# Fitting a minibinder to a four helix bundle

The surface this minibinder covers is a stretch of helices on a bacterial four helix bundle protein, where charged and polar side chains mix with hydrophobic ones. The binder has 76 residues and faces it with strands, loops and a helix.

Target sequence: MPSDLKQRTKAFALRIIRLYSALPNTTVAQVLGKQILRSGTSVGAHYREAHRARSTAEFVSKLNGGLQELEETNYWLELLAESETIEPSRLNPLSQEAGELTAIFVTLVKNAKNNEPA

Starting binder: MKNLSVEEKRKLIEERIKANPKKFKSVKFETIIENGKVKKHVVKILRNNSPGVIPLYAKTEDKALDKALEVIEELE

Folding the sequences together gives this model.
């Protein structure tokens, strides 16, 4: 249970890597692909930093960084779909996972704040 | 809130988004249909000054709306 989210965010990063590898060699695909590669793989990095946080404030700060990366990743997914760089239905499972990770991170932040002494 | 209807949850979400324009820009409710059948529901929340949406997916609209209410509460 403590390692589930480490593995889940790693799996998300690997799916982003596989998406990048499947993109066409066009300039649009490569520019957008490199953007999503950076942002999508950084989600797990933020979580692992949060996991090692020394304080509630640091934990919340690192998770909020992960939320920002998830929002950025959703923007790149939207551009890939709306530019028709890749079939939009092929992006739906990844977009769904990004949203689920967002909800999980929000819940973790809320729970950490509720447990902090006044 | 579990005892609110889907329509009441949508209205509550819209009111909360509108009430905090410094944090939120918009919300959209979408139904994803594949092969003529409803596959899932998504609530897309766009925060002010964010490049992209937060997409909250579920198999039922009720669950997607519940996820959206939780996210709004934390981010407002």
């Amino acid at each position: 249970m403590p390692s589930d989210l480490k593995q889940r965010t790693k799996a998300f990063a690997l799916r982003i890597i596989r998406l990048y590898s499947a993109l066409p060699n066009t300039t649009v695909a490569q520019v957008l692909g490199k953007q999503i590669l950076r942002s999508g793989t950084s989600v797990g990095a933020h979580y692992r930093e949060a996991h090692r946080a020394r304080s509630t404030a640091e934990f919340v700060s690192k998770l909020n960084g992960g939320l920002q990366e998830l929002e950025e990743t959703n923007y790149w997914l939207e551009l890939l779909a709306e530019s028709e760089t890749i079939e939009p239905s092929r992006l739906n499972p990844l977009s769904q996972e990004a949203g689920e990770l967002t909800a999980i991170f929000v819940t973790l932040v809320k729970n950490a704040k509720n447990n902090e002494p006044a | 809130m579990k005892n609110l209807s889907v329509e009441e949850k949508r209205k509550l979400i819209e009111e909360r988004i509108k009430a905090n324009p410094k944090k939120f820009k918009s919300v959209k409710f979408e139904t994803i249909i594949e092969n003529g059948k409803v596959k899932k529901h998504v609530v897309k929340i766009l925060r002010n000054n964010s490049p992209g949406v937060i997409p909250l997916y579920a198999k039922t609209e009720d669950k997607a709306l519940d996820k959206a209410l939780e996210v709004i509460e934390e981010l407002e």

All structures and outcomes here are computed predictions, not measurements, and real binding may differ. Each candidate is built on the best design so far, called the baseline, and compared with it.

## K40R/Y57Q

Problem: In the binder's strands, Lys40 hydrogen bonds to target Gln96, and Tyr57 rests against Ser95 and Gln96. How does K40R/Y57Q look for binding?

Solution: Poor; predicted binding deteriorates. The candidate has no reliable placement on the target. Losing the tyrosine ring may cost packing, but the two substitutions cannot be separated here.

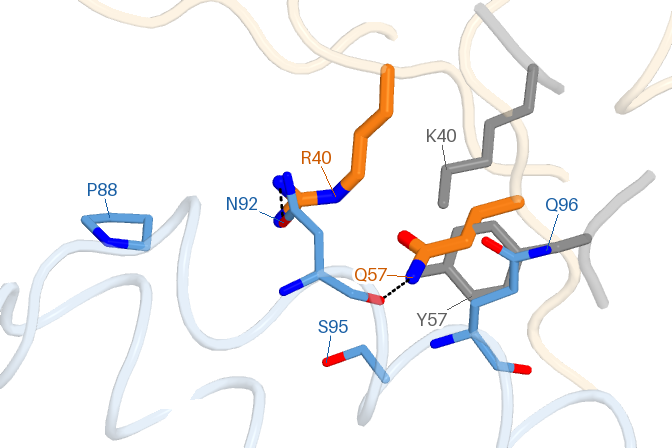
Y57Q and K40R with target Asn92, Ser95 and Gln96, showing old side chains in gray, new ones in orange and target residues in blue. Throughout, dashed lines are the polar contacts of just the one model drawn; some don't hold up in repeat predictions, and the text doesn't count them.

## L46Y/Y57Q

Problem: Binder Leu46, in the second strand, has no steady target contact, while Tyr57, in the third, covers target Ser95 and Gln96. Is binding lost with L46Y/Y57Q?

Solution: Yes, predicted binding declines, and the pose is uncertain. Both candidates so far share Y57Q, which casts suspicion on it without isolating it.

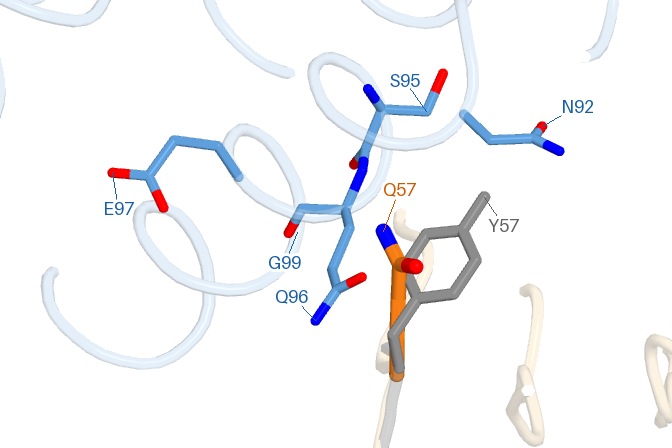
Y57Q overlaid on the baseline pose, with target Ser95, Gln96 and Gly99.

## E73Q/E74L

Problem: On the binder's second helix, Glu73 has no regular partner, and Glu74 lies against target Val106 and Lys110. Does E73Q/E74L compromise binding?

Solution: Yes, modelled binding is compromised. No dependable pose emerges. Removing two negative charges may weaken attraction to the area around target Lys110.

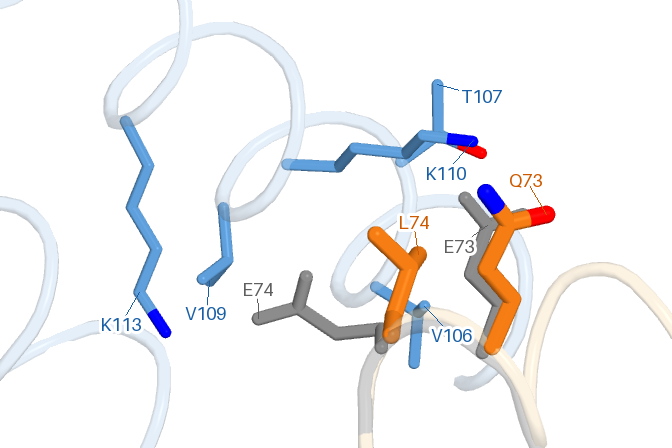
E74L and E73Q overlaid on the baseline pose, with target Val106, Lys110 and Lys113.

## G52R/E70D

Problem: Binder loop residue Gly52 grazes target Glu71 and Tyr75, and helix residue Glu70 brushes target Val106 and Thr107. How does G52R/E70D look?

Solution: Unfavorable; binding is expected to weaken, and the binder's position is unclear. The loop may need glycine's small size, or aspartate may suit the helix less well.

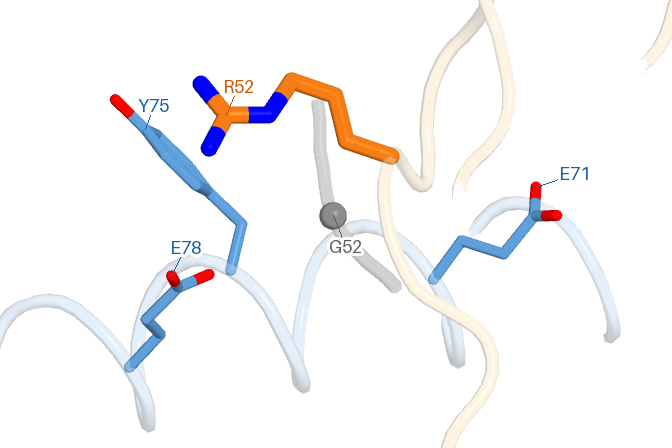
G52R overlaid on the baseline pose, with target Glu71, Tyr75 and Glu78.

## V53P/E74Y

Problem: Binder loop residue Val53 makes a backbone hydrogen bond to target Asn74, while the binder's Glu74 meets target Val106 and Lys110. Is binding lost with V53P/E74Y?

Solution: No, predicted binding improves, and this becomes the baseline. Pro53 keeps the hydrogen bond and adds packing against target Asn74 and Glu78, while Tyr74 retains the glutamate's partners. Binder Lys44 gains a salt bridge to Glu78, though Pro51 loses its packing with target Tyr75. Proline may steady the loop, and tyrosine may offer a broader packing surface.

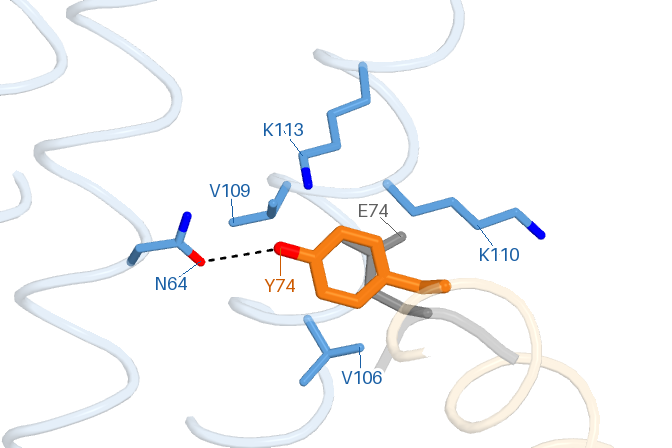
E74Y with target Val106, Val109, Lys110 and Lys113.

## L46Y/P55E

Problem: Binder Leu46 still lacks a steady partner, whereas Pro55, in the third strand, nestles against target Asn74, Gly99 and Thr102. Does L46Y/P55E compromise binding?

Solution: Yes, severely in the prediction, which finds no trustworthy pose. A long, charged glutamate may fit badly so close to the target helices, although L46Y could contribute.

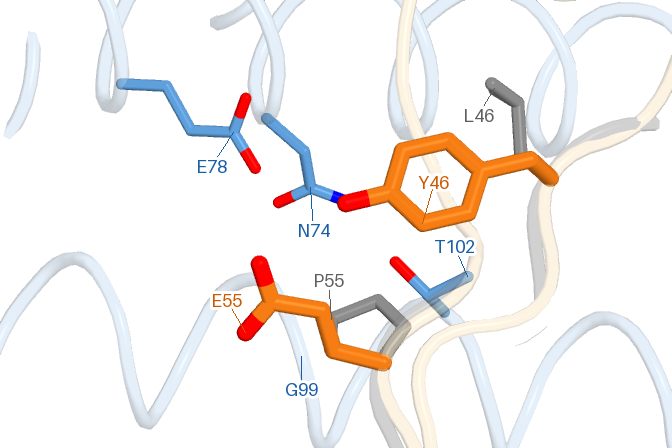
P55E and L46Y overlaid on the baseline pose, with target Asn74, Glu78, Gly99 and Thr102.

## I54H/Y57N

Problem: Along the binder's third strand, Ile54 presses on target Glu71 and Thr102, and Tyr57 now only skims Ser95, Gln96 and Gly99. How does I54H/Y57N look for binding?

Solution: Very poor; computed binding falls sharply. The placement is unreliable, perhaps because two largely hydrophobic side chains give way to more polar ones.

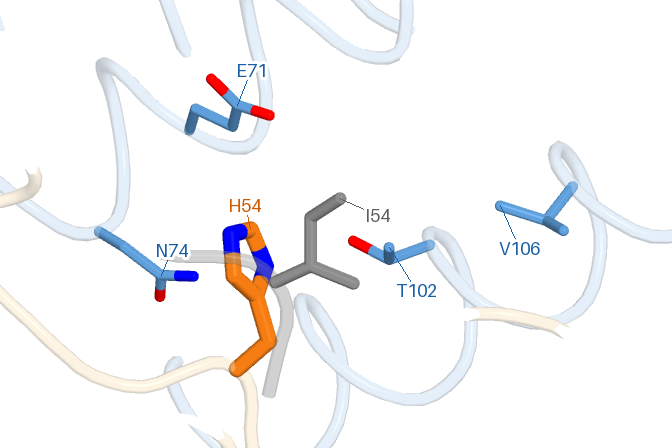
I54H with target Glu71, Asn74, Thr102 and Val106.

## P55N/V71M

Problem: Binder Pro55 sits against target Asn74, Gly99 and Thr102, and Val71, on the binder's second helix, meets target Val106. Is binding lost with P55N/V71M?

Solution: No, predicted binding is roughly preserved, and the baseline stays. Asn55 only brushes Asn74 and Gly99, while Met71 reaches target Ala103 as well as Val106. Packing gained on the helix may offset packing lost on the strand.

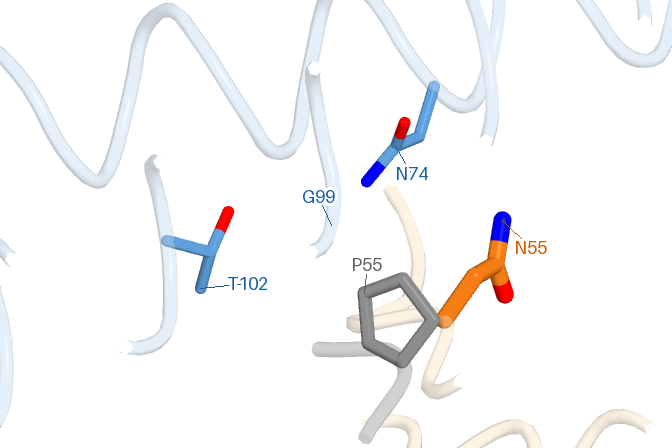
P55N with target Asn74, Gly99 and Thr102.

## I54M/P55S/Y74H

Problem: Binder Ile54 contacts target Glu71 and Thr102, Pro55 contacts Asn74, Gly99 and Thr102, and Tyr74 contacts Val106 and Lys110. Does I54M/P55S/Y74H compromise binding?

Solution: It doesn't; it greatly strengthens predicted binding, and all three substitutions enter the baseline. Met54 keeps isoleucine's partners and extends to target Leu67. Ser55 lightly touches Asn74 and Gly99, and His74 keeps tyrosine's partners. Methionine's longer hydrophobic reach is a plausible reason, though it is not tested alone.

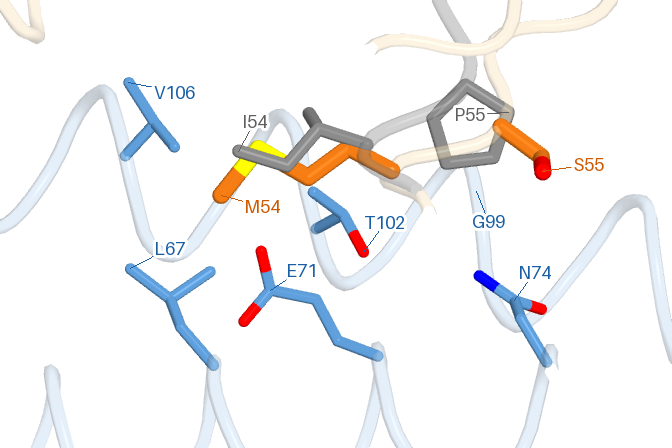
I54M and P55S with target Leu67, Glu71, Asn74, Gly99 and Thr102.

## R47F/G52M

Problem: Arg47, in the binder's second strand, forms a salt bridge with target Glu71, and Gly52 skims Glu71 and Tyr75. How does R47F/G52M look?

Solution: Very poor; modelled binding deteriorates steeply, with no credible pose. Phenylalanine cannot replace the charge pairing, and methionine may crowd the loop.

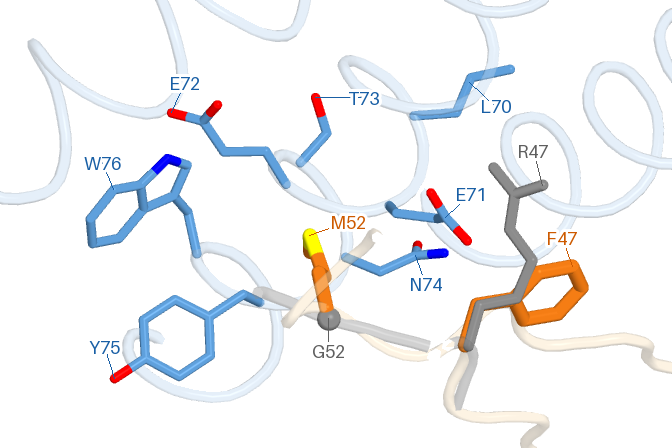
G52M and R47F overlaid on the baseline pose, with target Glu71, Asn74 and Tyr75.

## G52N/K67R

Problem: Binder Gly52 lies lightly on target Glu71 and Tyr75, while Lys67, in the second helix, makes a salt bridge to target Glu100. Is binding lost with G52N/K67R?

Solution: Yes, predicted binding drops heavily, and the pose is unresolved. Arginine preserves the positive charge, so losing glycine seems the likelier cause, though arginine's shape could also matter.

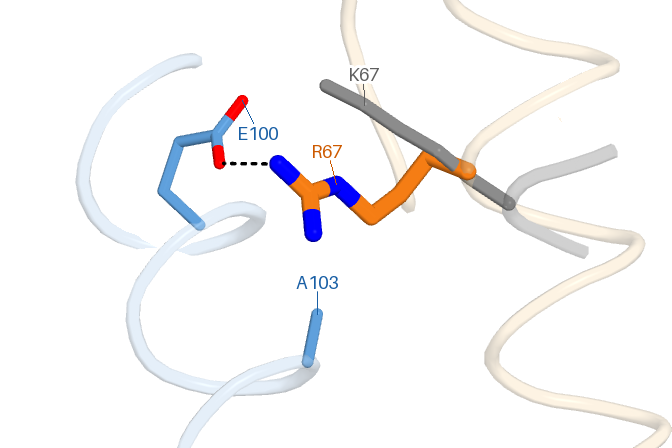
K67R with target Glu100 and Ala103.

## K40L/H74K

Problem: Binder Lys40 hydrogen bonds to and leans on target Gln96, and His74 rests on Val106 and Lys110. Does K40L/H74K compromise binding?

Solution: Yes, predicted binding is badly compromised. The binder adopts a different pose, with Leu40 against target Ala81, Glu82 and Pro88, and Lys74 grazing Gln96. Leucine's side chain cannot hydrogen bond, and lysine may be repelled by target Lys110, so both original footholds could be weakened.

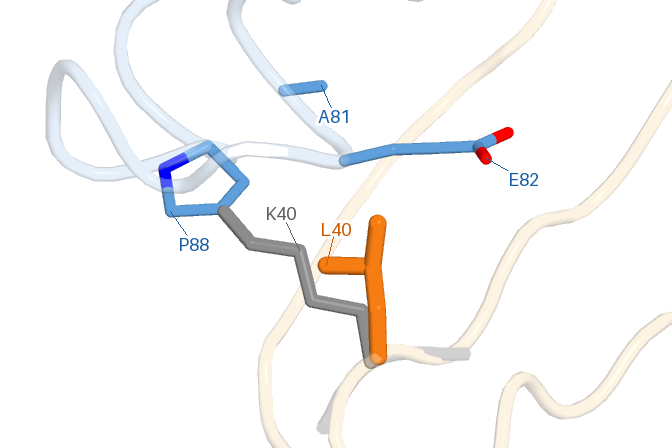
K40L with target Ala81, Glu82 and Pro88, the baseline binder overlaid on the candidate's pose.

## K40Y/Y57E

Problem: Binder Lys40 and Tyr57 both contact target Gln96, the lysine with a hydrogen bond, and Tyr57 also covers Ser95. How does K40Y/Y57E look for binding?

Solution: Very poor; binding is expected to be much weaker. Tyr40 packs against and hydrogen bonds to target Asn92 instead. Glu57 keeps both neighbors and hydrogen bonds to Ser95. These new bonds may not repay the loss of the ring at 57 and lysine's hold on Gln96.

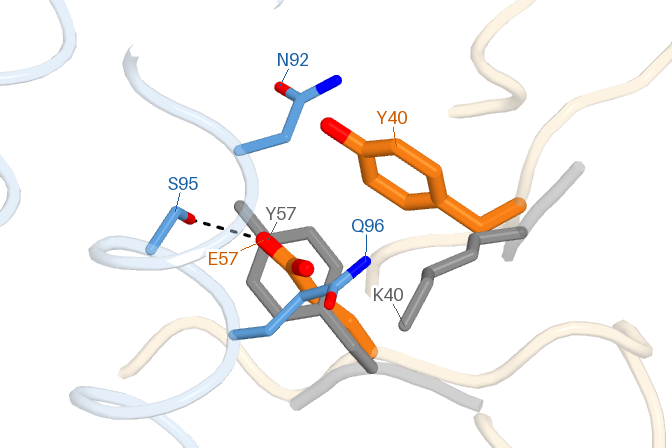
Y57E and K40Y with target Asn92, Ser95 and Gln96.

## E34A/S50N/E70D

Problem: Glu34, in the binder's first strand, hydrogen bonds to target Asn92, as loop residue Ser50 does to target Glu71. Binder Glu70 has no steady contact. Is binding lost with E34A/S50N/E70D?

Solution: Yes, computed binding declines sharply. Ala34 loses the bond, Asn50 keeps its own and adds packing on Glu71, and Asp70 brushes target Thr107. The missing bond may matter, but these contacts do not readily explain so large a drop.

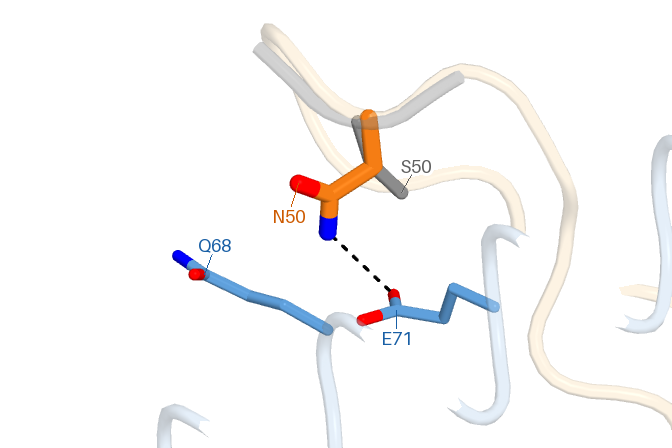
S50N with target Gln68 and Glu71.

## L56I/E70G/L75F

Problem: Binder strand residue Leu56 skims target Gly99 and Ala103, Glu70 lacks a steady partner, and Leu75, near the binder's end, grazes target Val106. Does L56I/E70G/L75F compromise binding?

Solution: Yes, predicted binding suffers greatly, leaving no reliable contacts to inspect. Glycine may destabilize the helix, or the reshaped hydrophobic side chains may fit poorly.

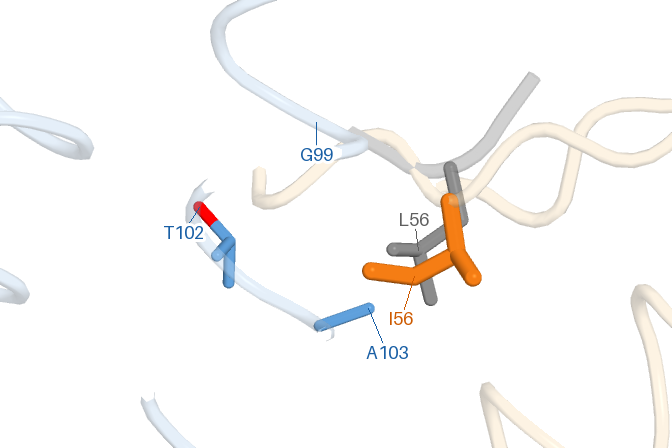
L56I with target Gly99, Thr102 and Ala103.

## K40R/H74Y

Problem: Binder Lys40 holds target Gln96 through packing and a hydrogen bond, and His74 lies against Val106 and Lys110. How does K40R/H74Y look for binding?

Solution: Promising: predicted binding improves, making this the baseline. Arg40 packs against Gln96 without the hydrogen bond. Tyr74 rests on target Lys110 and Lys113, with a backbone hydrogen bond to Lys113. Binder Lys67 and Leu75 gain packing on target Ala103 and Val109, respectively. The helix may be better seated, though either substitution could contribute.

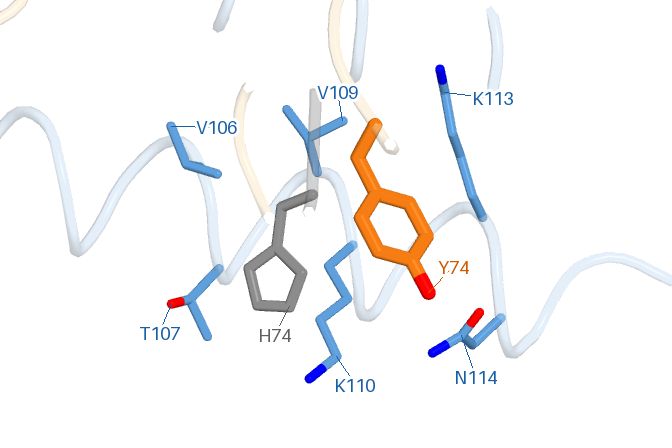
H74Y with target Val106, Val109, Lys110 and Lys113.

## L46Y/M54I/Y57Q

Problem: Binder Leu46 has no steady contact, Met54 spans target Leu67, Glu71 and Thr102, and Tyr57 covers Ser95, Gln96 and Gly99. Is binding lost with L46Y/M54I/Y57Q?

Solution: Yes, predicted binding falls a long way. Ile54 retains only Glu71. Tyr46 hydrogen bonds to target Glu78, and Gln57 bonds to the backbone of Ser95 while touching Gln96. Binder Glu34, Lys44 and Pro53 gain contacts, but Pro51 and Lys67 lose packing, and Tyr74 loses its bond to Lys113. Added polar contacts apparently fail to make up for lost packing.

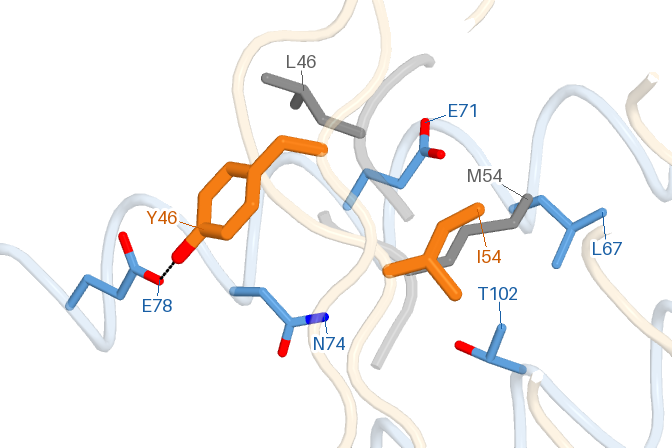
M54I and L46Y with target Leu67, Glu71, Glu78 and Thr102.

## The best design

The K40R/H74Y candidate ranks highest. It differs from the start by K40R/V53P/I54M/P55S/E74Y, with far better predicted binding and a confidently modelled interface.

Final binder: MKNLSVEEKRKLIEERIKANPKKFKSVKFETIIENGKVKRHVVKILRNNSPGPMSLYAKTEDKALDKALEVIEYLE

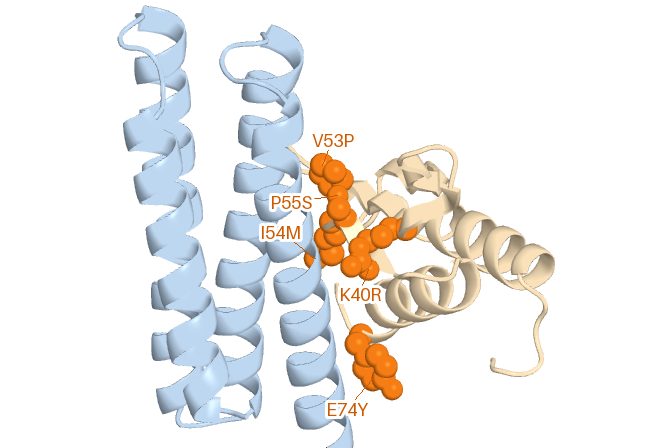
The whole final complex, with the target pale blue, the binder pale orange and side chains that differ from the start as orange spheres.

## What this target wants

Because substitutions always come in groups, preferences at single positions are inferences. On the binder's third strand, the predictions favor a long hydrophobic methionine at 54, spanning target Leu67, Glu71 and Thr102, and an aromatic tyrosine at 57 over Ser95, Gln96 and Gly99. Position 55 accepts compact, uncharged residues. On the second strand, they favor Arg47 paired with target Glu71 and a long, basic side chain at 40 beside Gln96.

The favored loop has Pro51 against target Glu72 and Tyr75, glycine at 52, and Pro53 making a backbone hydrogen bond to target Asn74. Along and just past the binder's second helix, Lys67 meets target Ala103, Glu70 pairs with Lys110, hydrophobic Val71 and Leu75 cover Val106 and Val109, and an aromatic residue at 74 lies against Lys110.

The predictions disfavor candidates that replace Gly52, Arg47 or Glu70, trade Tyr57 for a smaller polar residue, put glutamate at 55, remove the charge at 40, or place leucine or lysine at 74. Extra hydrogen bonds appear to be a poor exchange for broad packing on this surface.